User: How can an antibody grip a largely helical surface where leucines and tyrosines lie among lysines and an aspartate? The target is the J domain of diphthamide biosynthesis protein 4 from Yarrowia lipolytica.

Target sequence: NHYTILGLSEPPHVPELTSADLKTAYKQALLKNHPDKLQEREAYTGSVQITAITTAYACLSNSKLKKEYDLSL

Starting antibody Fv: VH: QVQLVQSGAEVKKPGASVKVSCKASGYTFTDYYMHWVRQAPGQGLEWMGYINPNSGRTSYHQNFKDRVTMTRDTSISTAYMELSRLRSDDTAVYYCARDKIPYSPIGFMDIWGQGTTVTVSS VL: DIVMSQSPSSLSASVGDRVTITCKSSQSNPLSSALAVLIAWYQQKPGKSPKLLIYWGDDRESGVPDRFSGSGSGTDFTLTISSLQPEDFATYYCQQTLTGITFGQGTKLEIK

Modelled complex:
């Protein structure tokens, strides 16, 4: 799910996430899964993960989308 | 002090090649990706590619892929960019620029060389 | 390539003014909301190399005065100079790094 993709704890075990915390998680996920570094790993998991990382951030950084997403868990 | 010092200006004929050097000092050369960016007179910035100076691995923008070669010599902390089959529209200032983030070519360029003017004229 | 379009192309302003430079991305898909994190801004004075001002969308590079700030979302990104100083005469470039690296065409700022 979006939380685990960003290396975050899922609700209800998550303290209130700030925008700064979420941005930091996104930066770290991007740096860990950058396409050049992924050529040194299994390409299958790495290339798909960049899109998934960006989608997770786009969802969780929007309060309306995040609220809807959290209700679906 | 961290700096990138580039080789001097070049004047070339169409069809020739040019090789620009970029010597790094003040930091661990192999820990940071090196980008090359050019700027034609009165124009904006155009990204050409990068090299991982540790591995020598490169990535080139499609517009340059057939004509550019980026290399490095880790023993003298120097990166090189060679552009072949020069045309008049390759006239530009060519910059090397260090990626700010170690071990990643994320693309935020915090240290720039002074630029090398390459003039291609018939 | 993602095209980054800056506006205005040039502007003239007085010392003390608040100045806003806008950069718009051609990328409009769902990933565009994350593009704001992958924006940098550079200052270039005549005859000199570009200087990094802002990276990760809104992080200020060391030594850059706090009057410079970056912001944006979706496809629209801004560099703001809250109180213009005489030394801010320069051309400013935005840059994206979501897919490849592309720069805006630049905005020339002239001080009255």
């Amino acid at each position: 799910n979006h939380y685990t993709i960003l290396g975050l704890s899922e609700p209800p075990h998550v303290p209130e996430l700030t925008s700064a915390d979420l941005k930091t998680a996104y930066k770290q996920a991007l740096l860990k899964n950058h396409p050049d570094k992924l050529q040194e790993r299994e390409a299958y998991t790495g290339s798909v993960q960049i899109t998934a990382i960006t989608t997770a951030y786009a969802c969780l950084s929007n309060s309306k989308l995040k609220k809807e997403y959290d209700l679906s868990l | 002090q961290v700096q990138l010092v580039q080789s001097g200006a070049e004047v070339k004929k169409p069809g020739a090649s040019v090789k620009v050097s970029c010597k790094a000092s003040g930091y661990t050369f192999t820990d940071y990706y090196m980008h090359w960016v050019r700027q034609a007179p009165g124009q904006g910035l155009e990204w050409m590619g990068y090299i991982n100076p540790n591995s020598g691995r490169t990535s080139y923008h499609q517009n340059f892929k057939d004509r550019v070669t980026m290399t490095r010599d880790t023993s003298i902390s120097t990166a090189y960019m060679e552009l072949s089959r020069l045309r008049s529209d390759d006239t530009a200032v060519y910059y090397c620029a260090r990626d700010k983030i170690p071990y990643s070519p994320i693309g935020f360029m915090d240290i720039w060389g002074q630029g090398t003017t390459v003039t291609v004229s018939s | 390539d993602i095209v980054m379009s800056q506006s205005p192309s040039s502007l003239s302003a007085s010392v003390g003014d608040r100045v806003t430079i806008t950069c718009k991305s051609s990328q409009s898909n769902p990933l565009s909301s994350a593009l704001a994190v992958l924006i940098a801004w550079y200052q270039q004075k005549p005859g000199k190399s570009p200087k990094l001002l802002i990276y990760w969308g809104d992080d200020r590079e060391s030594g850059v005065p706090d009057r410079f700030s970056g912001s944006g979302s979706g496809t629209d990104f801004t560099l703001t100079i809250s109180s213009l100083q005489p030394e801010d005469f320069a051309t400013y470039y935005c840059q994206q790094t979501l897919t490849g690296i592309t720069f805006g065409q630049g905005t020339k700022l002239e001080i009255k």

Advisor: It has to cover greasy side chains while leaving charged ones a partner or access to water. All structures and binding effects here are computed, not measured. H: and L: mark the binder's heavy and light chains, target residues have no prefix, and numbering is sequential along each chain.

User: The first trial is Y to N at position H:50, where the CDR-H2 tyrosine grazes target D36. Is that neutral for binding?

Advisor: Yes, it is predicted to be neutral. Asparagine makes no lasting contact, so the tyrosine's light touch probably contributes little. The starting design stays.

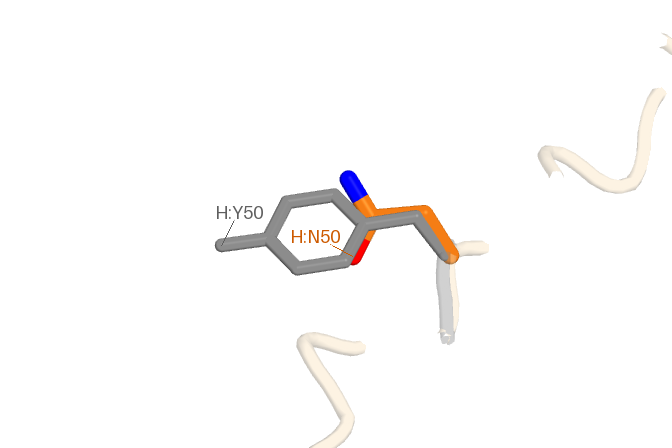
Y to N at position H:50, with the old binder overlaid on the new pose, old side chain gray and new orange; target residues, blue in close-ups, are too distant to draw. Each close-up shows one of several predicted models, with close polar atoms joined by dashes; only those that persist from model to model count as bonds in the text.

User: Next come P to D at position H:105, I to P at H:106 and V to L at L:37. The proline rests on H34, the isoleucine brushes target L31, and the valine sits against K23, Y26 and Y57. Does this disrupt association?

Advisor: Yes, predicted association suffers, and the set is dropped. No reliable pose emerges, so contacts cannot explain the loss.

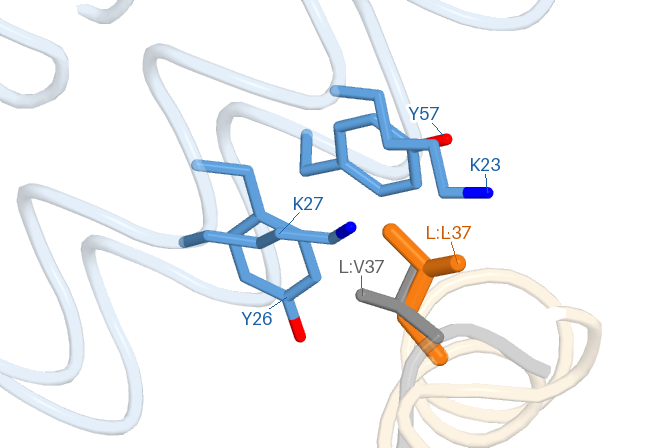
V to L at position L:37, with target K23, Y26, K27 and Y57.

User: I'm thinking about I to Y at position H:101, in CDR-H3, where isoleucine packs against target L31. Worth it?

Advisor: Probably, yes. A gain in binding is predicted, making this the best design so far. Tyrosine packs against the same leucine, and its broad ring may cover that greasy side chain better. The gain comes despite lost hydrogen bonds from H:Y33 to D36 and H:R57 to Q39.

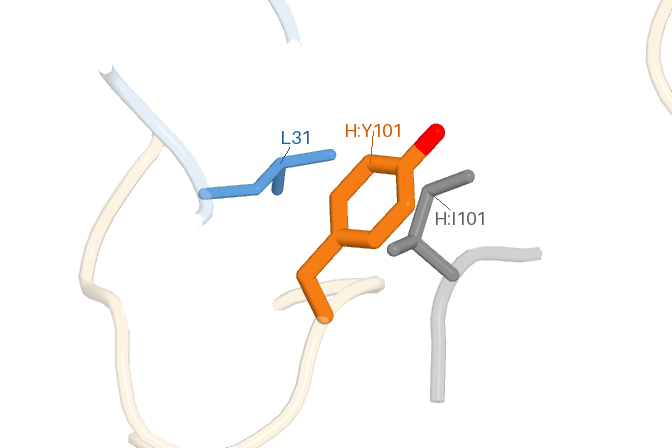
I to Y at position H:101, with target L31.

User: Would binding be better or worse after N to Q at position H:54, Y to H at H:101 and L to Y at L:38? In that order, the old residues graze Q39 and pack against target L31 and L30.

Advisor: Far worse, by the prediction, so none is kept. H:H101 and L:Y38 retain their leucine partners, while H:Q54 has no steady contact. The pose shifts, L:V37 loses K23 and Y57, and L:S33 loses its hydrogen bond to S61. New contacts elsewhere apparently fail to compensate.

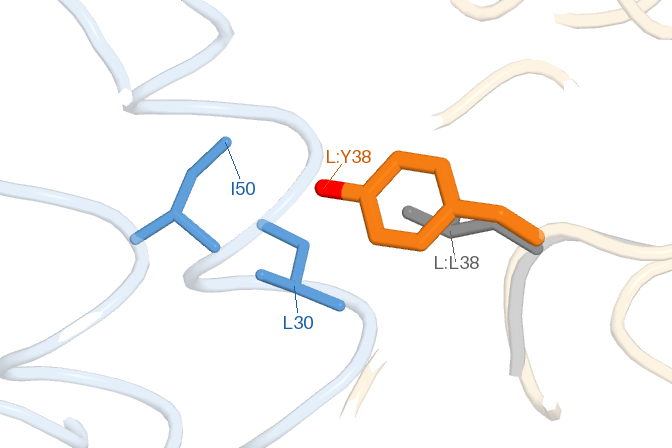
L to Y at position L:38, with target L30 and I50 and the old binder overlaid on the new pose.

User: Take R to S at position H:57, P to N at H:105 and D to I at L:58. The arginine skims E42, the proline currently has no steady partner, and the aspartate forms a salt bridge with K23. How well does this bind?

Advisor: About as well as before, the prediction says, so the design is unchanged. Neither new heavy-chain residue holds the target, and L:I58 only brushes K23. That salt bridge seems dispensable here, perhaps because water competes for both charges.

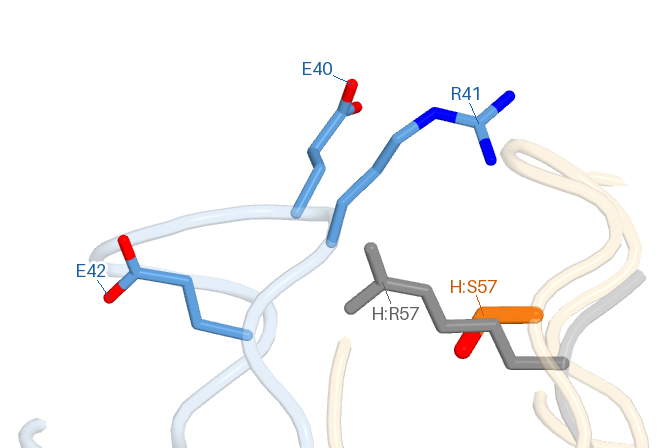
R to S at position H:57, with target E40, R41 and E42.

User: H:N52 grazes target L38, and L:S33 hydrogen-bonds to S61. True or false: N to S at position H:52 with S to P at L:33 would outperform the best design so far.

Advisor: True, it is predicted to bind better, and both carry forward. H:S52 hydrogen-bonds to D36, and L:P33 trades the S61 bond for packing against A58. H:Y103 also gains K37, and L:L31 gains T55. A short hydroxyl side chain plausibly suits the D36 carboxylate, but this trial cannot divide the credit.

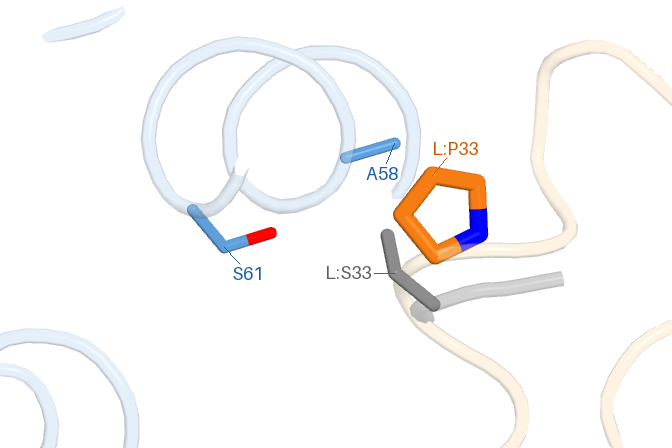
S to P at position L:33, with target A58 and S61.

User: Is it neutral to combine Y to E at position H:101, Y to L at H:103 and P to A at L:33? H:Y101 covers target L31, H:Y103 lies against H34 and K37, and the proline meets A58.

Advisor: No, it is predicted to be detrimental and is dropped. H:E101 still meets L31, but H:L103 only skims K37, and L:A33 skims Y57 and S61. H:S52 and H:S55 lose their bonds to D36. Placing a charge against leucine may be part of the cost.

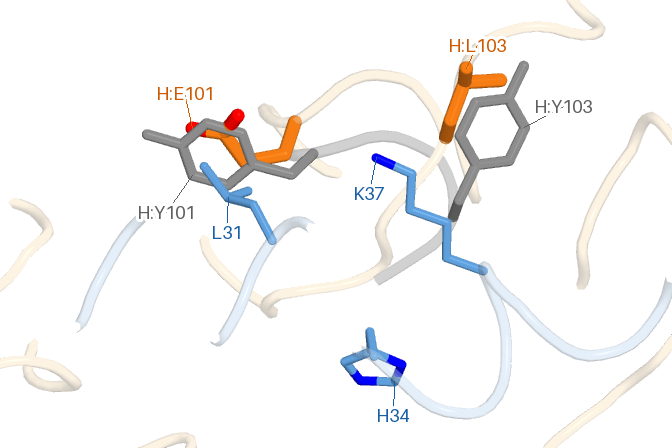
Y to L at position H:103 and Y to E at H:101, with target L31, H34 and K37.

User: Now N to G at position L:29, P to S at L:33 and D to E at L:59. The asparagine has no steady contact, the proline rests on A58, and the aspartate pairs with K27. Is association disrupted?

Advisor: No, predicted association improves, and this becomes the best design so far. L:S33 regains S61, L:E59 keeps the K27 salt bridge, and L:G29 has no partner. Some packing is lost, but L:P30 reaches target L65, the L:A34 backbone bonds to Y26, and H:N54 bonds to D36. Glycine may let CDR-L1 settle differently, though no replacement is isolated.

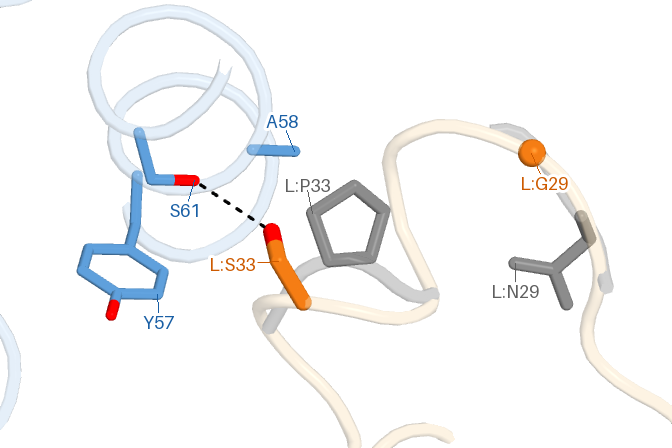
P to S at position L:33 and N to G at L:29, with target Y57, A58 and S61.

User: What about S to A at position H:52, where serine hydrogen-bonds to D36? Worth it?

Advisor: Probably not; binding is predicted to fall, so serine stays. Alanine lacks the hydroxyl and merely grazes Q39. Also lost are the bonds from H:S55 to D36 and H:S104 to N33, and H:Y103's packing against H34. The serine probably helps position its neighbours as well as supplying a bond.

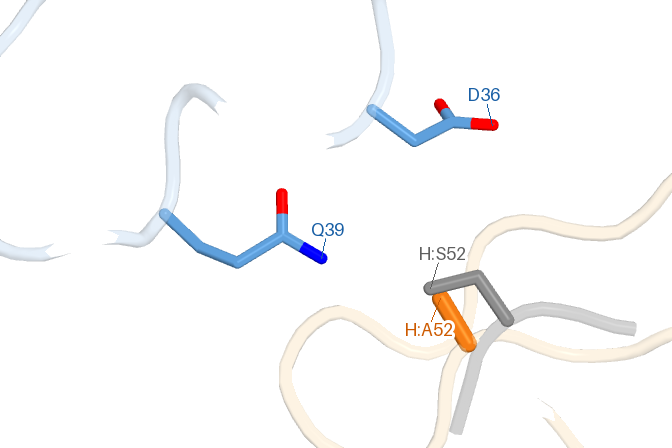
S to A at position H:52, with target D36 and Q39.

User: Better or worse after R to K at position H:57, Y to L at H:101 and L to F at L:38? The arginine brushes D36, the tyrosine covers target L31, and the leucine lightly touches Y26 and L30.

Advisor: Worse, as modelled, and the set is discarded. The pose changes, with L:F38 against L30, H:K57 unengaged and H:L101 scarcely reaching L31. This fits a preference for a large ring at H:101, although extra bulk at L:38 could also matter.

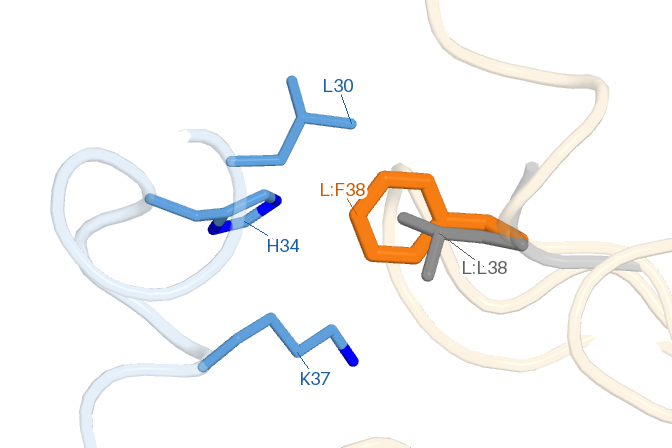
L to F at position L:38, with target L30, H34 and K37 and the old binder overlaid on the new pose.

User: H:T58 has no steady target contact. After T to F at position H:58, how well does the binder bind?

Advisor: Predicted binding is about the same, and threonine stays. Phenylalanine finds no partner either, so its greasy surface presumably adds nothing to the interface.

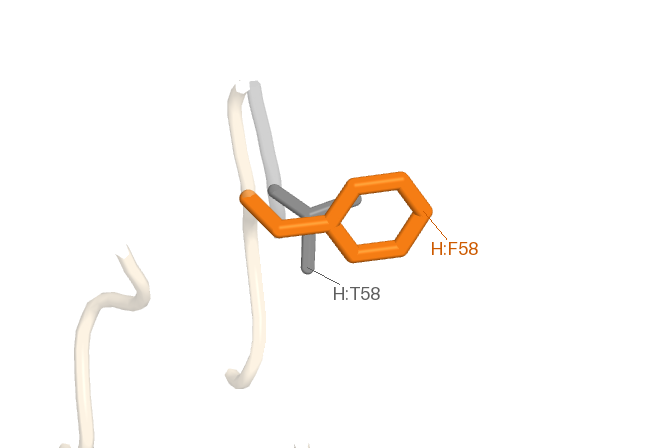
T to F at position H:58, with no target residue near enough to draw.

User: H:S52 bonds to D36, H:Y103 rests on H34, and L:P30 meets target L65. True or false: S to N at position H:52, Y to G at H:103 and P to I at L:30 would beat the best design so far.

Advisor: False, the variant is predicted to underperform and is dropped. L:I30 packs against A58 and L65, but H:G103 loses contact and H:N52 only brushes D36. H:N54 and H:S55 also release D36, and a new bond from H:Y33 is apparently too little compensation.

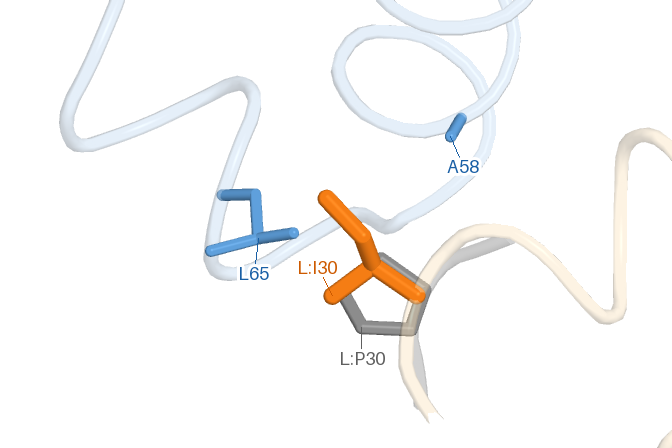
P to I at position L:30, with target A58 and L65.

User: Suppose Y to G at position H:103 and P to I at L:30 come with V to I at L:37 instead. The first two start against H34 and L65, and the valine against K23, Y26, K27 and Y57. Is that neutral?

Advisor: No, the computed effect is detrimental, so nothing is kept. L:I37 retains valine's partners and L:I30 adds A58, while H:G103 only grazes K37. H:N54 loses D36, and H:S104 loses bonds to the target backbone. Removing the H:103 side chain may loosen CDR-H3, but L:I30 is also common to both losses.

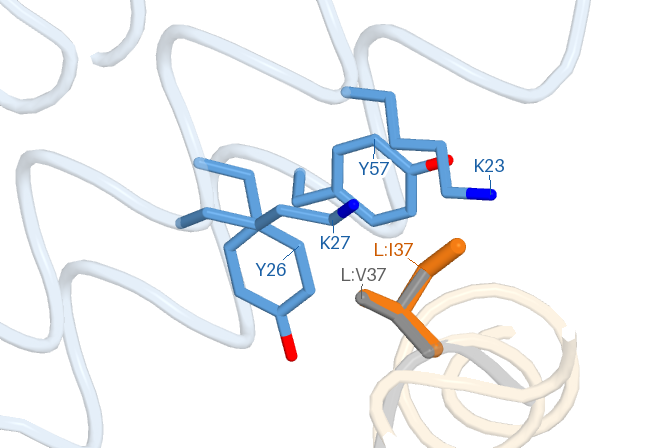
V to I at position L:37, with target K23, Y26, K27 and Y57.

User: Does Y to A at position H:33, with S to N at H:52 and Y to G at H:103, disrupt association? H:Y33 skims P35 and D36, the serine bonds to D36, and H:Y103 lies on H34.

Advisor: Yes, disruption is predicted, and the set is dropped. H:A33 grazes target L38, H:N52 bonds to D36, and H:G103 makes a backbone bond with L38. Yet H:N54 and H:S55 again lose D36, suggesting that one bond at H:52 cannot stand in for the whole network.

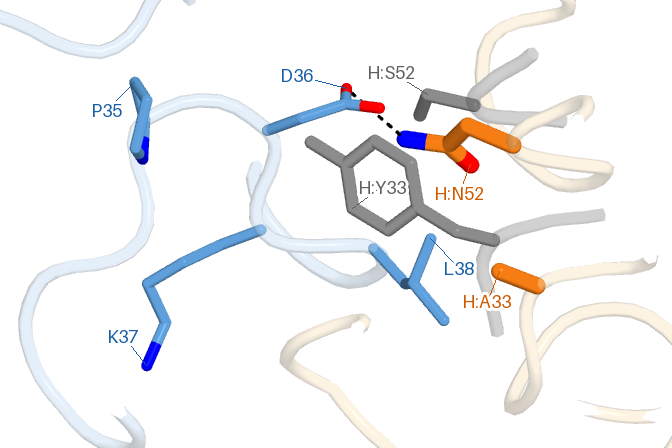
S to N at position H:52 and Y to A at H:33, with target P35, D36, K37 and L38.

User: I'm considering Y to W at position H:101, where tyrosine covers target L31. Worth it?

Advisor: Not for binding; no change is expected, and tyrosine stays. Tryptophan packs against the same leucine, so either large aromatic seems to provide enough surface.

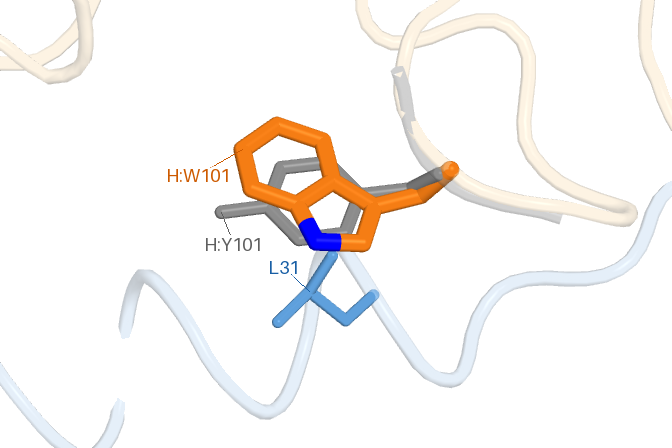
Y to W at position H:101, with target L31.

User: Would it bind better or worse after R to G at position H:57 and L to S at L:98? The arginine brushes D36, and the CDR-L3 leucine packs against T54.

Advisor: Worse, according to the prediction, so neither is kept. Both new residues lack steady contacts, and L:L31 also loses T54. Uncovering that threonine is a plausible cost, though glycine could also loosen CDR-H2.

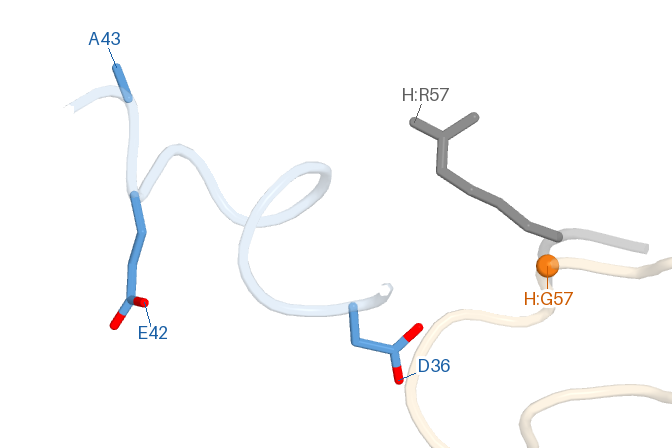
R to G at position H:57, with target D36, E42 and A43.

User: How well does it bind after Y to L at position H:103 and S to A at L:33? The tyrosine rests on H34, and the serine bonds to S61.

Advisor: Probably about as well, going by the prediction, so the design is unchanged. Leucine keeps the H34 packing, suggesting that a ring is not essential there. Alanine only skims Y57 and S61, and new packing nearby, including L:P30 against A58, may offset the missing bond.

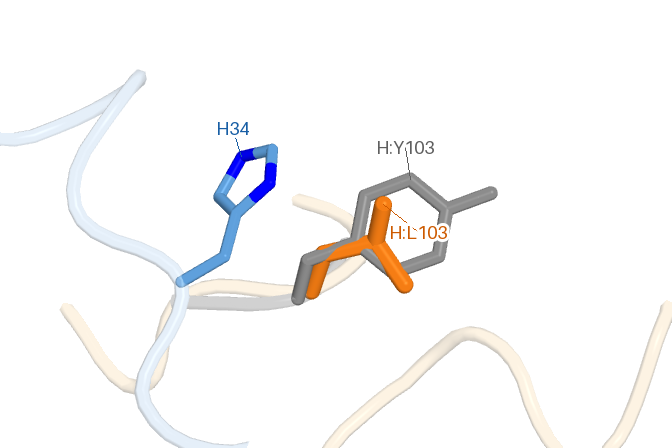
Y to L at position H:103, with target H34.

User: H:P105 packs against P35, and L:D58 pairs with K23. True or false: P to F at position H:105 with D to W at L:58 would outperform the best design so far.

Advisor: False, it is predicted to bind far worse and is discarded. H:F105 just brushes H34, and L:W58 packs against K23 without balancing its charge. Bonds from H:N54 to D36 and H:S104 to N33 disappear. Asparagine and isoleucine are tolerated at these positions in an earlier design, so bulk at one or both is the likelier problem.

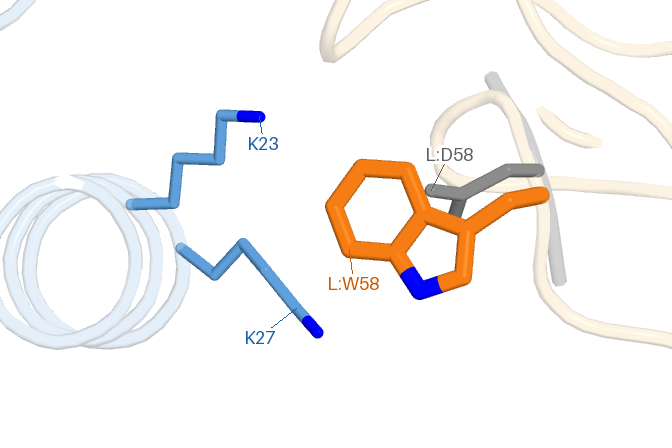
D to W at position L:58, with target K23 and K27.

User: Which design comes out best overall?

Advisor: The one carrying I to Y at position H:101, N to S at H:52, N to G at L:29 and D to E at L:59, with L:33 back to serine. It is predicted to bind far better than the start, with a confidently modelled interface.

Its sequence: VH: QVQLVQSGAEVKKPGASVKVSCKASGYTFTDYYMHWVRQAPGQGLEWMGYISPNSGRTSYHQNFKDRVTMTRDTSISTAYMELSRLRSDDTAVYYCARDKYPYSPIGFMDIWGQGTTVTVSS VL: DIVMSQSPSSLSASVGDRVTITCKSSQSGPLSSALAVLIAWYQQKPGKSPKLLIYWGDERESGVPDRFSGSGSGTDFTLTISSLQPEDFATYYCQQTLTGITFGQGTKLEIK

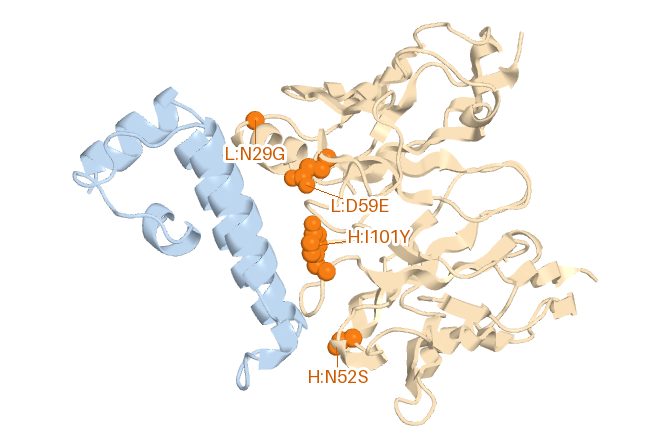
The whole final complex, target pale blue and binder pale orange, with side chains that differ from the start as orange spheres.

User: So what does this target want from a binder?

Advisor: The predictions favor a large aromatic at H:101 over target L31, and small hydrogen-bond donors around D36, with H:S52 joined by H:N54 and H:S55. Single replacements support the choices at H:101 and H:52; the rest is inferred from combined trials and modelled contacts.

In CDR-H3, they favor tyrosine or leucine at H:103 against H34, H:S104 bonding to the target backbone, and H:I106 covering L30 and L31 alongside L:W56. Nonpolar light-chain residues line the helices, with L:V37 among K23, Y26, K27 and Y57, and L:L31, L:A34 and L:L98 on T54. Acids at L:58 and L:59 meet K23 and K27, though the K23 bridge appears optional.

The predictions disfavor removing the H:52 hydroxyl. They also disfavor combinations that put a charge at H:101, glycine at H:103, serine at L:98, or bulky rings at L:38, H:105 and L:58.